The target is an Asp23/Gls24 family protein from Actinomycetes, possibly a single domain of a longer chain. The site of interest is a surface where a helix lies beside β-strands and a short loop, mixing hydrophobic side chains with polar ones and backbone groups.

Target sequence: MPLPPPAERGATVIPDRVVARIATRVARTALARRAAPPRGGHPEAVAPPDASAATRGGTTRLHLAVDLPYPTDIPGVSLDIQRDVAERVTELTGLPVTEVTVTVRRLVPKAGFARGRVQ

The binder is a 126-residue nanobody, numbered sequentially along its chain and not by an antibody scheme.

Starting sequence: QVQLVESGGGLVQAGGSLRLSCAASGRTLSSYVMGWFRQAPGKEREIVGAIILKVNILYYADSVRGRVTISRDYAQNTVYLQMNSLKPEDTAVYYCAAGSPRHGTQIPLAEQYAYWGQGTQVTVSS

Modelled complex:
């Protein structure tokens, strides 16, 4: 009976869907700290992030889909989220994250800005 | 400074696909926010999508989400807009624009973009 290498069996313990669920949770926390949605029950609330993961050769690539409030520092917030997610996912899974791509699905206008009355 | 030239526009049937190109000269695109905008007759110019090349951040407007993809070719200093499942309401002049490399750029706001191409017409027939 062929004996698979122990490292290869251990390396397949975390399915991509599980890594993606971890990344989703981490992204939600990072967004809450860095781009909190408007308070007060805004009808067009920022939707939670989605994530996907692809693990190959013991490393992971992540894709995040996020909504952001608008106006905001979109490049800065997104870069911070990329870093936070990569670091935390690696910490929780033991998988190095080699790439995090961010797609901003929607820019959700803050109250007042969307109405076109800008002071 | 940077000069932008769009190409790839034309007439296409509904459900079809088209790839627009934005070739840049004078400056490397790598530090800019690159935006694709469109303007239909009688309407305001609106964002289609944008890419921040240095940090690989993508944005797509709701009206085209799932149907467009922005990509780049660093060797050719070119950004692309791939459009699929085209609809008659996608008919417009499409513009490529380059915006400030500074933090705080408001991606959907056309006035944040300093450099513009001449536009390329896309017409989607039923």
């Amino acid at each position: 009976m062929p004996l698979p290498p122990p490292a290869e069996r251990g390396a397949t313990v975390i399915p991509d869907r599980v890594v993606a669920r971890i990344a989703t949770r981490v992204a939600r926390t990072a967004l809450a700290r860095r781009a909190a949605p408007p308070r007060g029950g805004h009808p067009e609330a920022v939707a939670p992030p989605d994530a996907s993961a692809a693990t190959r050769g013991g490393t992971t690539r992540l894709h995040l889909a996020v909504d952001l409030p608008y106006p905001t520092d979109i490049p800065g917030v997104s870069l911070d989220i990329q870093r936070d997610v990569a670091e935390r996912v690696t910490e929780l899974t033991g998988l190095p994250v080699t790439e995090v791509t961010v797609t901003v699905r929607r820019l959700v206008p803050k109250a007042g800005f969307a109405r076109g009355r800008v002071q | 400074q940077v000069q932008l030239v769009e190409s790839g526009g034309g007439l296409v049937q509904a459900g079809g696909s088209l790839r627009l190109s934005c070739a840049a000269s004078g400056r490397t695109l790598s530090s800019y926010v690159m935006g694709w905008f469109r303007q239909a007759p009688g309407k305001e110019r609106e964002i289609v999508g944008a890419i921040i090349l240095k940090v690989n951040i993508l944005y797509y407007a709701d009206s085209v989400r799932g149907r467009v993809t922005i990509s780049r070719d660093y060797a050719q200093n070119t950004v692309y807009l791939q459009m699929n499942s085209l609809k008659p309401e996608d008919t417009a002049v499409y513009y490529c624009a380059a915006g400030s490399p500074r933090h705080g750029t408001q991606i959907p706001l056309a006035e944040q973009y300093a450099y513009w191409g001449q536009g390329t017409q896309v017409t989607v027939s039923s």

All structures and binding effects here are model predictions, and experiments might show something different. Each mutant is built on, and compared with, the best design so far, called the reference. The first reference is the starting nanobody, which cannot be placed reliably on the target.

The Leu58→Thr/His103→Tyr mutant's predicted affinity probably sinks below the reference. It puts a smaller, polar side chain in CDR2 and a larger aromatic one in CDR3. Neither design has a dependable bound position, so contacts cannot explain the loss.

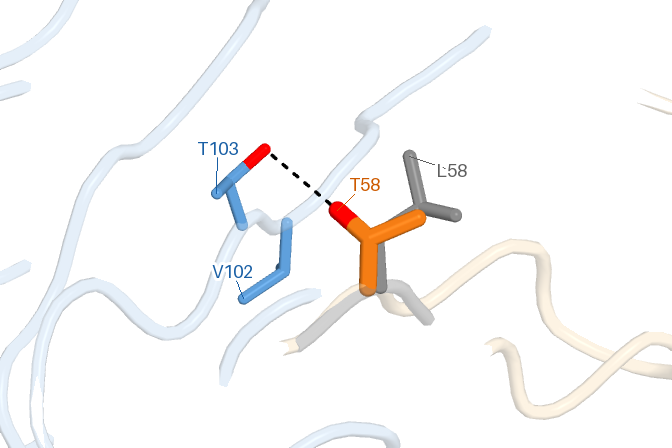
Leu58→Thr near target Val102 and Thr103, with the old side chain in gray, the new one in orange and target residues in blue. Dashes in these pictures mark polar contacts in a single prediction; the text counts only contacts that most of the models share.

Against the reference, Gly104→Ala/Ile107→Met likely ties on predicted binding. These CDR3 mutations add a methyl group and swap a branched hydrophobic side chain for a flexible one. The placement stays uncertain, and the reference is kept.

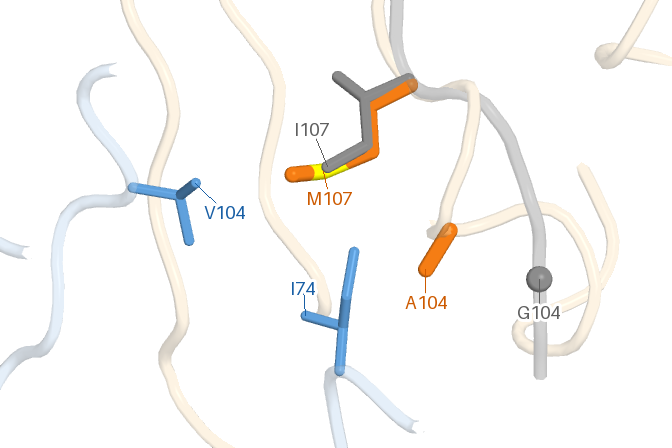
Gly104→Ala/Ile107→Met near target Ile74 and Val104, with the old binder overlaid on the new pose.

For Leu58→Ala/Tyr59→Phe, the computed result is weaker binding. CDR2 loses most of the leucine side chain and the tyrosine hydroxyl, but with no settled complex, neither can be tied to a lost interaction.

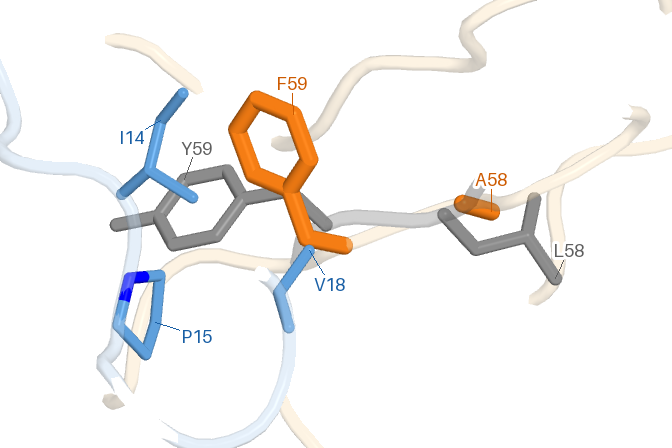
Leu58→Ala/Tyr59→Phe near target Ile14, Pro15 and Val18, with the old binder overlaid on the new pose.

When Leu58→Met/Gly104→Leu is introduced, the modelled complex is weaker. Methionine keeps position 58 hydrophobic, while leucine adds bulk at a flexible point in CDR3. Again, there are no trustworthy contacts to interpret.

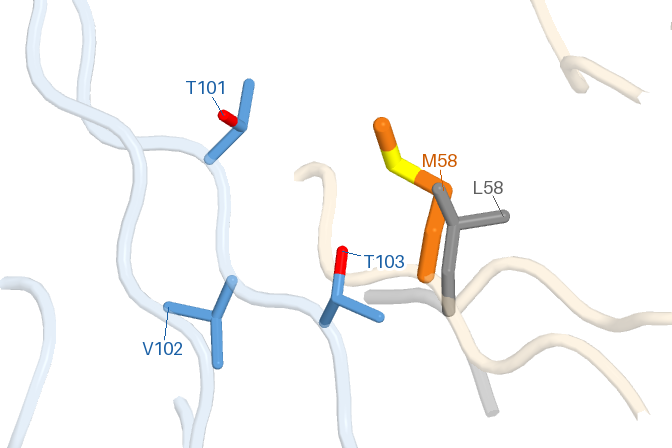
Leu58→Met near target Thr101, Val102 and Thr103.

For Ile57→Tyr/Leu58→Val, the predicted binding verdict is unfavorable. One aliphatic residue of CDR2 becomes aromatic and its neighbor shrinks, and the binding position remains unresolved.

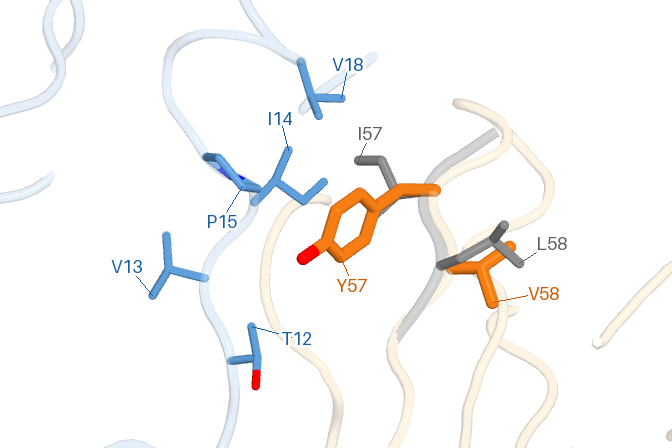
Ile57→Tyr/Leu58→Val near target Thr12 to Pro15 and Val18, with the old binder overlaid on the new pose.

The Ile57→Asp/Leu58→Ser mutant's computed affinity probably falls below the reference. The same hydrophobic pair becomes charged and polar, still without a reliable placement. Every mutant replacing Leu58 so far has lost ground, which hints that leucine suits this position, although each carries a second mutation.

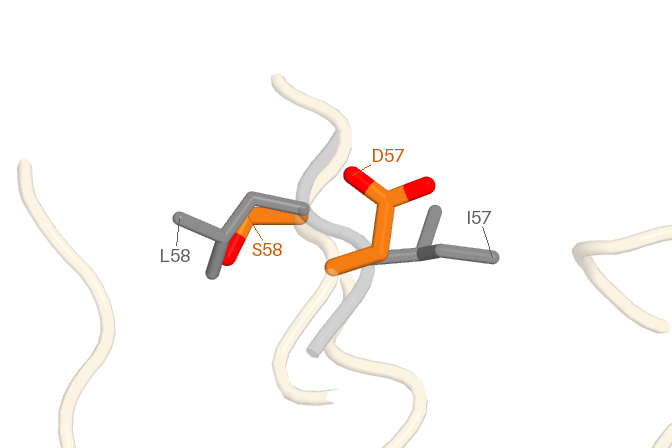
Ile57→Asp/Leu58→Ser, with the old binder overlaid on the new pose and no target residue close enough to draw.

Against the reference, Ile107→Phe/Leu109→Gln likely wins on predicted binding. The nanobody now takes up a defined position. Its Phe107 rests against Ile74 of the target helix, while its Gln109 only grazes target Tyr70 and Val118. An aromatic ring on a hydrophobic side chain is a plausible anchor, though the two CDR3 mutations are not tested apart. Both are carried forward in the new reference.

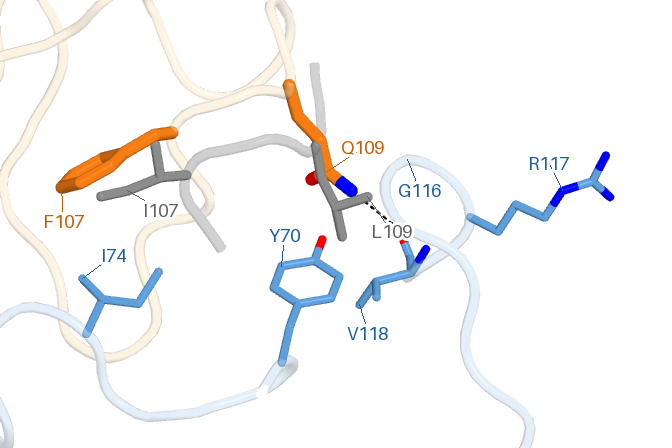
Ile107→Phe/Leu109→Gln near target Tyr70, Ile74 and Val118.

Computed for Ile57→Glu/Arg102→Ser: much weaker binding. In the reference, the binder's Ile57 lies against Ser78 of the target helix, and its Arg102 in CDR3 has no lasting contact. The mutant can no longer be placed with confidence. Forcing a carboxylate into the space that isoleucine fills may be costly, but losing the arginine could also matter.

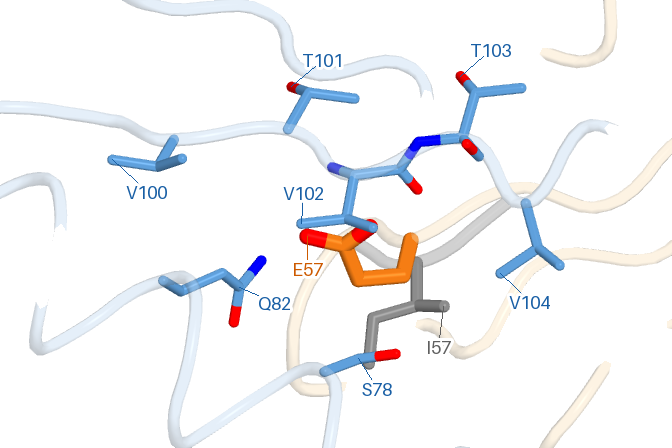
Ile57→Glu near target Ser78, Gln82 and Val100 to Val104, with the mutant overlaid on the earlier design's pose.

With Asn56→Pro/Pro108→Met introduced, the predicted complex is much tighter. The binder's Asn56 hydrogen-bonds to target Glu99, touches Thr101 and pairs backbone to backbone with Val102. Pro56 keeps the latter contacts, leans on Glu99 without the hydrogen bond, and gains a backbone hydrogen bond to target Gln82. In CDR3, Met108 meets target Leu107, as the proline did.

Elsewhere, the binder's Leu58 reaches target Thr101, its Gly104 forms a backbone hydrogen bond with target Ile74, and its Thr105 meets target Tyr70. Moving a proline out of one loop and into another may let both settle more closely. This mutant becomes the reference.

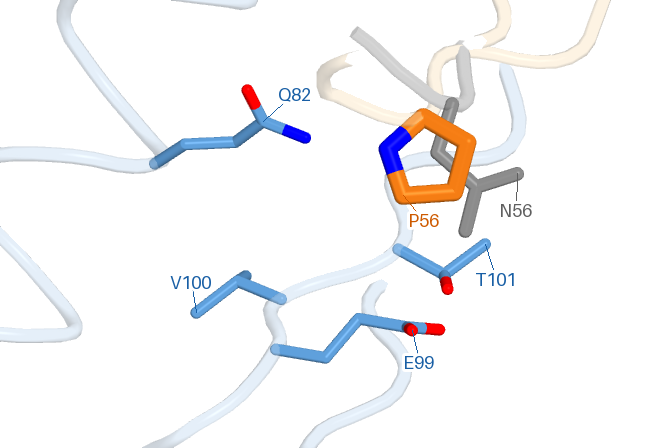
Asn56→Pro near target Gln82, Glu99, Val100 and Thr101.

For Ile57→Val/Met108→Trp, the computed verdict on binding is strongly unfavorable. The binder's Ile57 sits against Pro75, Ser78 and Leu79 of the target helix, whereas the shorter valine touches strand residue Val102 instead. Trp108 adds target Tyr70 to its Leu107 contact, but the nanobody shifts. Its Arg65 meets target Arg105, its Pro56 leaves target Glu99, and its Gly104 loses hydrogen bonds to target Asp73 and Ile74. Too little reach at 57, too much bulk at 108, or both could be responsible.

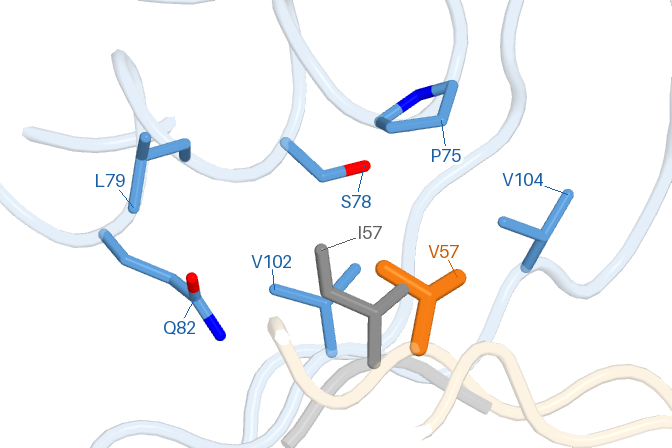
Ile57→Val near target Pro75, Ser78, Leu79 and Val102.

The Gly104→Leu/Met108→Ile mutant's predicted affinity probably drops far below the reference. The backbone of the binder's Gly104 hydrogen-bonds to target Asp73 and Ile74, while leucine there merely brushes Pro75. Ile108 fails to hold methionine's contact with target Leu107. The binder also loses the bond from Pro56 to target Gln82 and the contact of Thr105 with target Ile74. A large side chain at 104 may prevent the close backbone approach that glycine allows.

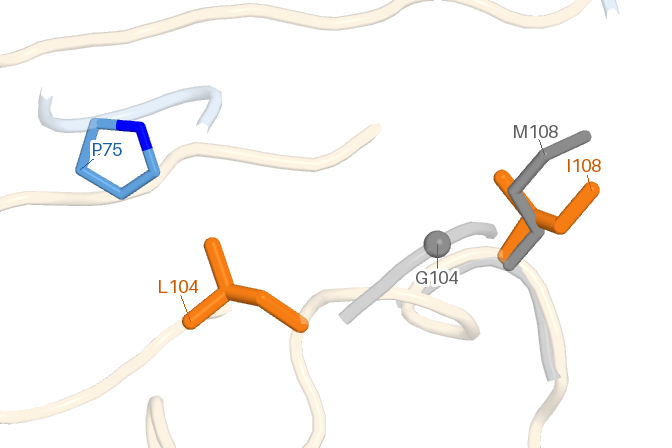
Gly104→Leu/Met108→Ile near target Pro75, with the old binder overlaid on the new pose.

Against the reference, Met108→Pro/Gln109→Leu likely loses on computed binding. Both mutations restore starting residues. Pro108 touches target Tyr70 as well as Leu107, and Leu109 skims Tyr70 where glutamine had no steady partner. The binder's Gln106 gains a hydrogen bond to the backbone of target Thr72, and its Val55 meets target Gln82. However, its Pro56 lets go of target Gln82 and Glu99, and its Leu58 leaves target Thr101. The local gains in CDR3 seem to come at the expense of the fit of CDR2.

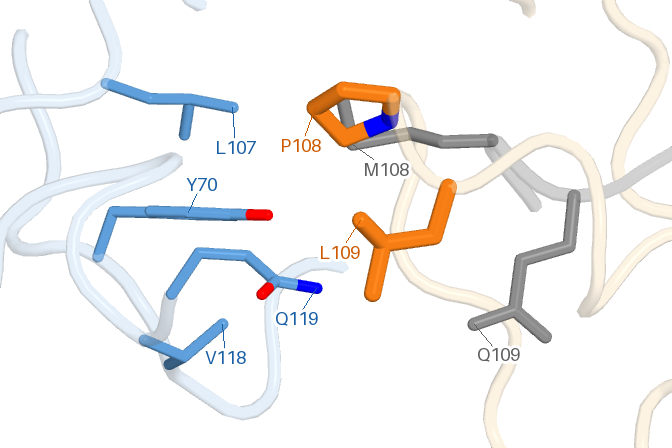
Met108→Pro/Gln109→Leu near target Tyr70, Leu107, Val118 and Gln119.

The computed result for Val55→Leu/Thr105→Asn is tighter binding. The binder's Thr105 lies against target Tyr70 and Ile74. Asparagine keeps the Ile74 contact and hydrogen-bonds to the backbone of target Thr72 and Ile74, a role that suits an amide able to both donate and accept. In CDR2, Val55 rests on target Leu79, while Leu55 makes only light contact with Leu79, Gln82 and Val100.

The binder gives up the contacts of Ile57 with target Leu79 and of Leu58 with target Thr101, plus the bond from Gly104 to target Asp73. The new hydrogen bonds plausibly outweigh these losses, though Asn105 is not tested alone. Both mutations enter the reference.

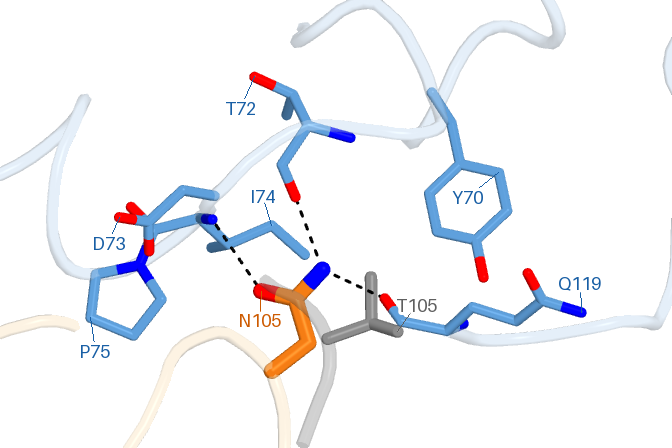
Thr105→Asn near target Tyr70 and Thr72 to Pro75.

When Tyr59→Arg/Gly104→Ser is introduced, the complex is predicted to be weaker. Arg59 keeps the tyrosine's contacts with target Val104 and Leu107 and adds hydrogen bonds to the backbone of target Val104 and Arg105. The binder's Leu55 also engages target Leu79 and Gln82 more firmly. Ser104 retains only glycine's light touch on target Pro75, losing Asp73. The binder's Phe107 leaves target Pro75, and its Arg65 parts from target Arg106. Extra positive charge beside these target arginines, or a disturbed CDR3, may outweigh the added bonds.

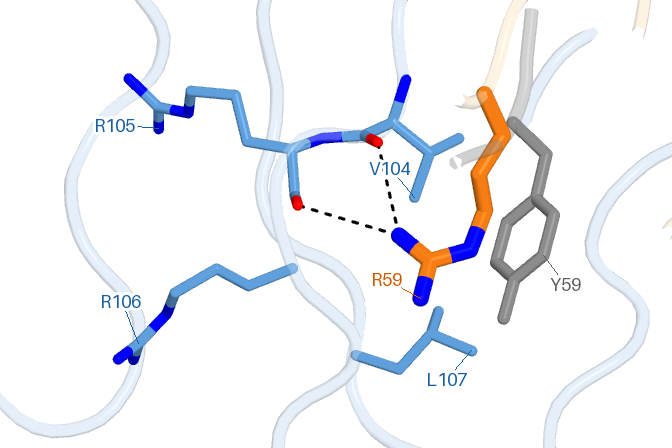
Tyr59→Arg near target Val104, Arg105, Arg106 and Leu107.

For Asn105→Tyr/Met108→Tyr, the predicted verdict is strongly against binding. Tyr105 lies on target Pro71 and Thr72 but lacks asparagine's hydrogen bonds and its Ile74 contact. Tyr108 hydrogen-bonds to target Tyr70 and presses on it and Leu107, where methionine only skims Ile74 and Leu107. The binder's Phe107 again loses target Pro75. The added rings apparently cannot make up for a looser hold on the start of the helix.

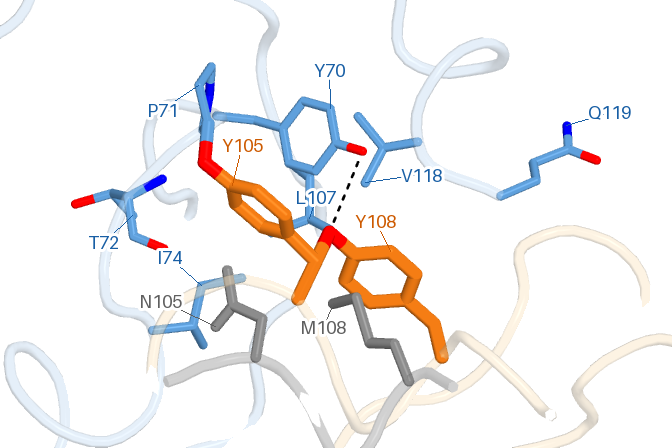
Asn105→Tyr/Met108→Tyr near target Tyr70, Pro71, Thr72, Ile74 and Leu107.

The Pro56→Asn/Gln106→Gly mutant's predicted affinity probably rises above the reference. The restored Asn56 makes the same contacts as proline with target Gln82, Glu99, Thr101 and Val102, so proline is not required for them. Neither residue at binder position 106 contacts the target steadily. The binder's Leu55 gains a backbone hydrogen bond to target Gln82, while its framework Arg72 loses a salt bridge with target Glu99. These contacts do not clearly explain the gain, though glycine may ease the CDR3 turn. The mutant becomes the reference.

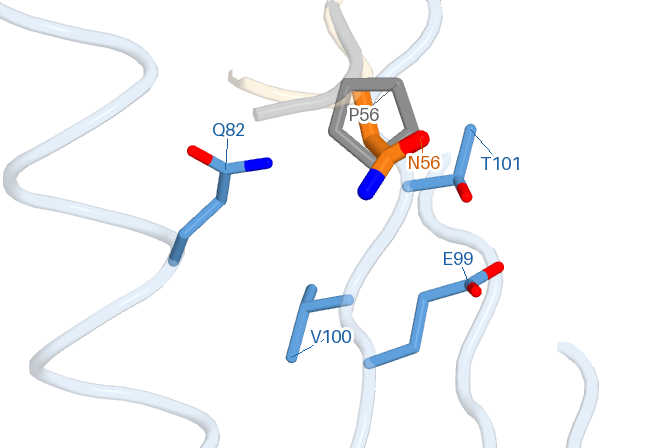
Pro56→Asn near target Gln82, Glu99, Val100 and Thr101.

Against the reference, Gly104→Asn/Met108→Ile likely loses on modelled binding. Asn104 touches and hydrogen-bonds to target Asp73, where glycine only grazes Asp73 and Pro75. Ile108 keeps a faint contact with target Ile74 but no longer reaches Leu107. The contacts alone leave the loss unexplained, and strain in CDR3 from either mutation is one possibility.

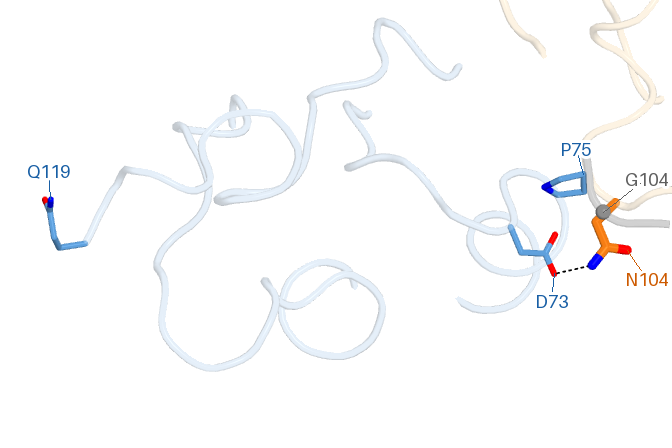
Gly104→Asn near target Asp73, Pro75 and Gln119.

The best design overall is the Pro56→Asn/Gln106→Gly mutant. Relative to the start it carries Val55→Leu/Thr105→Asn/Gln106→Gly/Ile107→Phe/Pro108→Met/Leu109→Gln, and it is predicted to bind far better, through a well-defined interface.

Final sequence: QVQLVESGGGLVQAGGSLRLSCAASGRTLSSYVMGWFRQAPGKEREIVGAIILKLNILYYADSVRGRVTISRDYAQNTVYLQMNSLKPEDTAVYYCAAGSPRHGNGFMQAEQYAYWGQGTQVTVSS

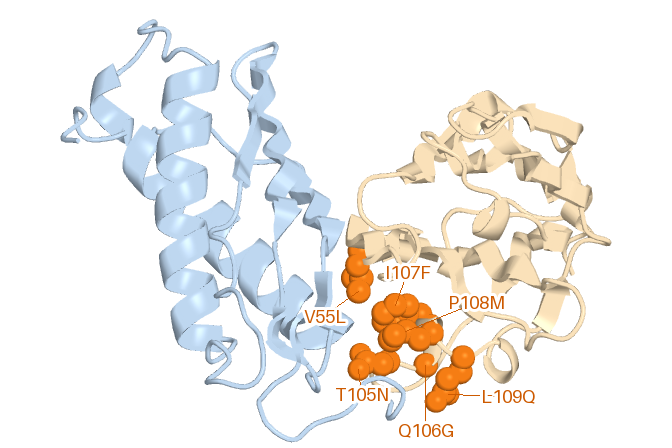
The final complex, with the target in pale blue, the binder in pale orange and the side chains that differ from the start as orange spheres.

The predictions favor a binder that pairs with the target's strand while covering the neighboring helix. CDR2 supplies the pairing: the backbones of Asn56 and Leu58 bond to target Val102 and Val104, and those of Leu55 and Asn56 bond to target Gln82. Hydrophobic side chains cover the helix, with Ile52 on target Pro75, Ile57 on target Pro75 and Ser78, and Phe107 on target Ile74 and Pro75. Along the strand, Leu58 and framework Tyr60 lie against target Thr103, and Tyr59 against target Val104 and Leu107. A compact amide at binder position 105 suits the backbone of target Thr72 and Ile74. Framework Arg65 also touches target Arg106, despite their like charges.

Because every mutation comes in a pair, the preferences at single positions are inferences. The predictions favor keeping Ile57, Leu58 and Tyr59, with glycine at 104 and methionine at 108. They disfavor acidic, shorter or aromatic residues at 57, anything larger than alanine at 104, tyrosine at 105, and aromatic, β-branched or proline residues at 108. Extra contacts with target Tyr70 are a poor trade when they come with a weaker hold on the helix or the strand.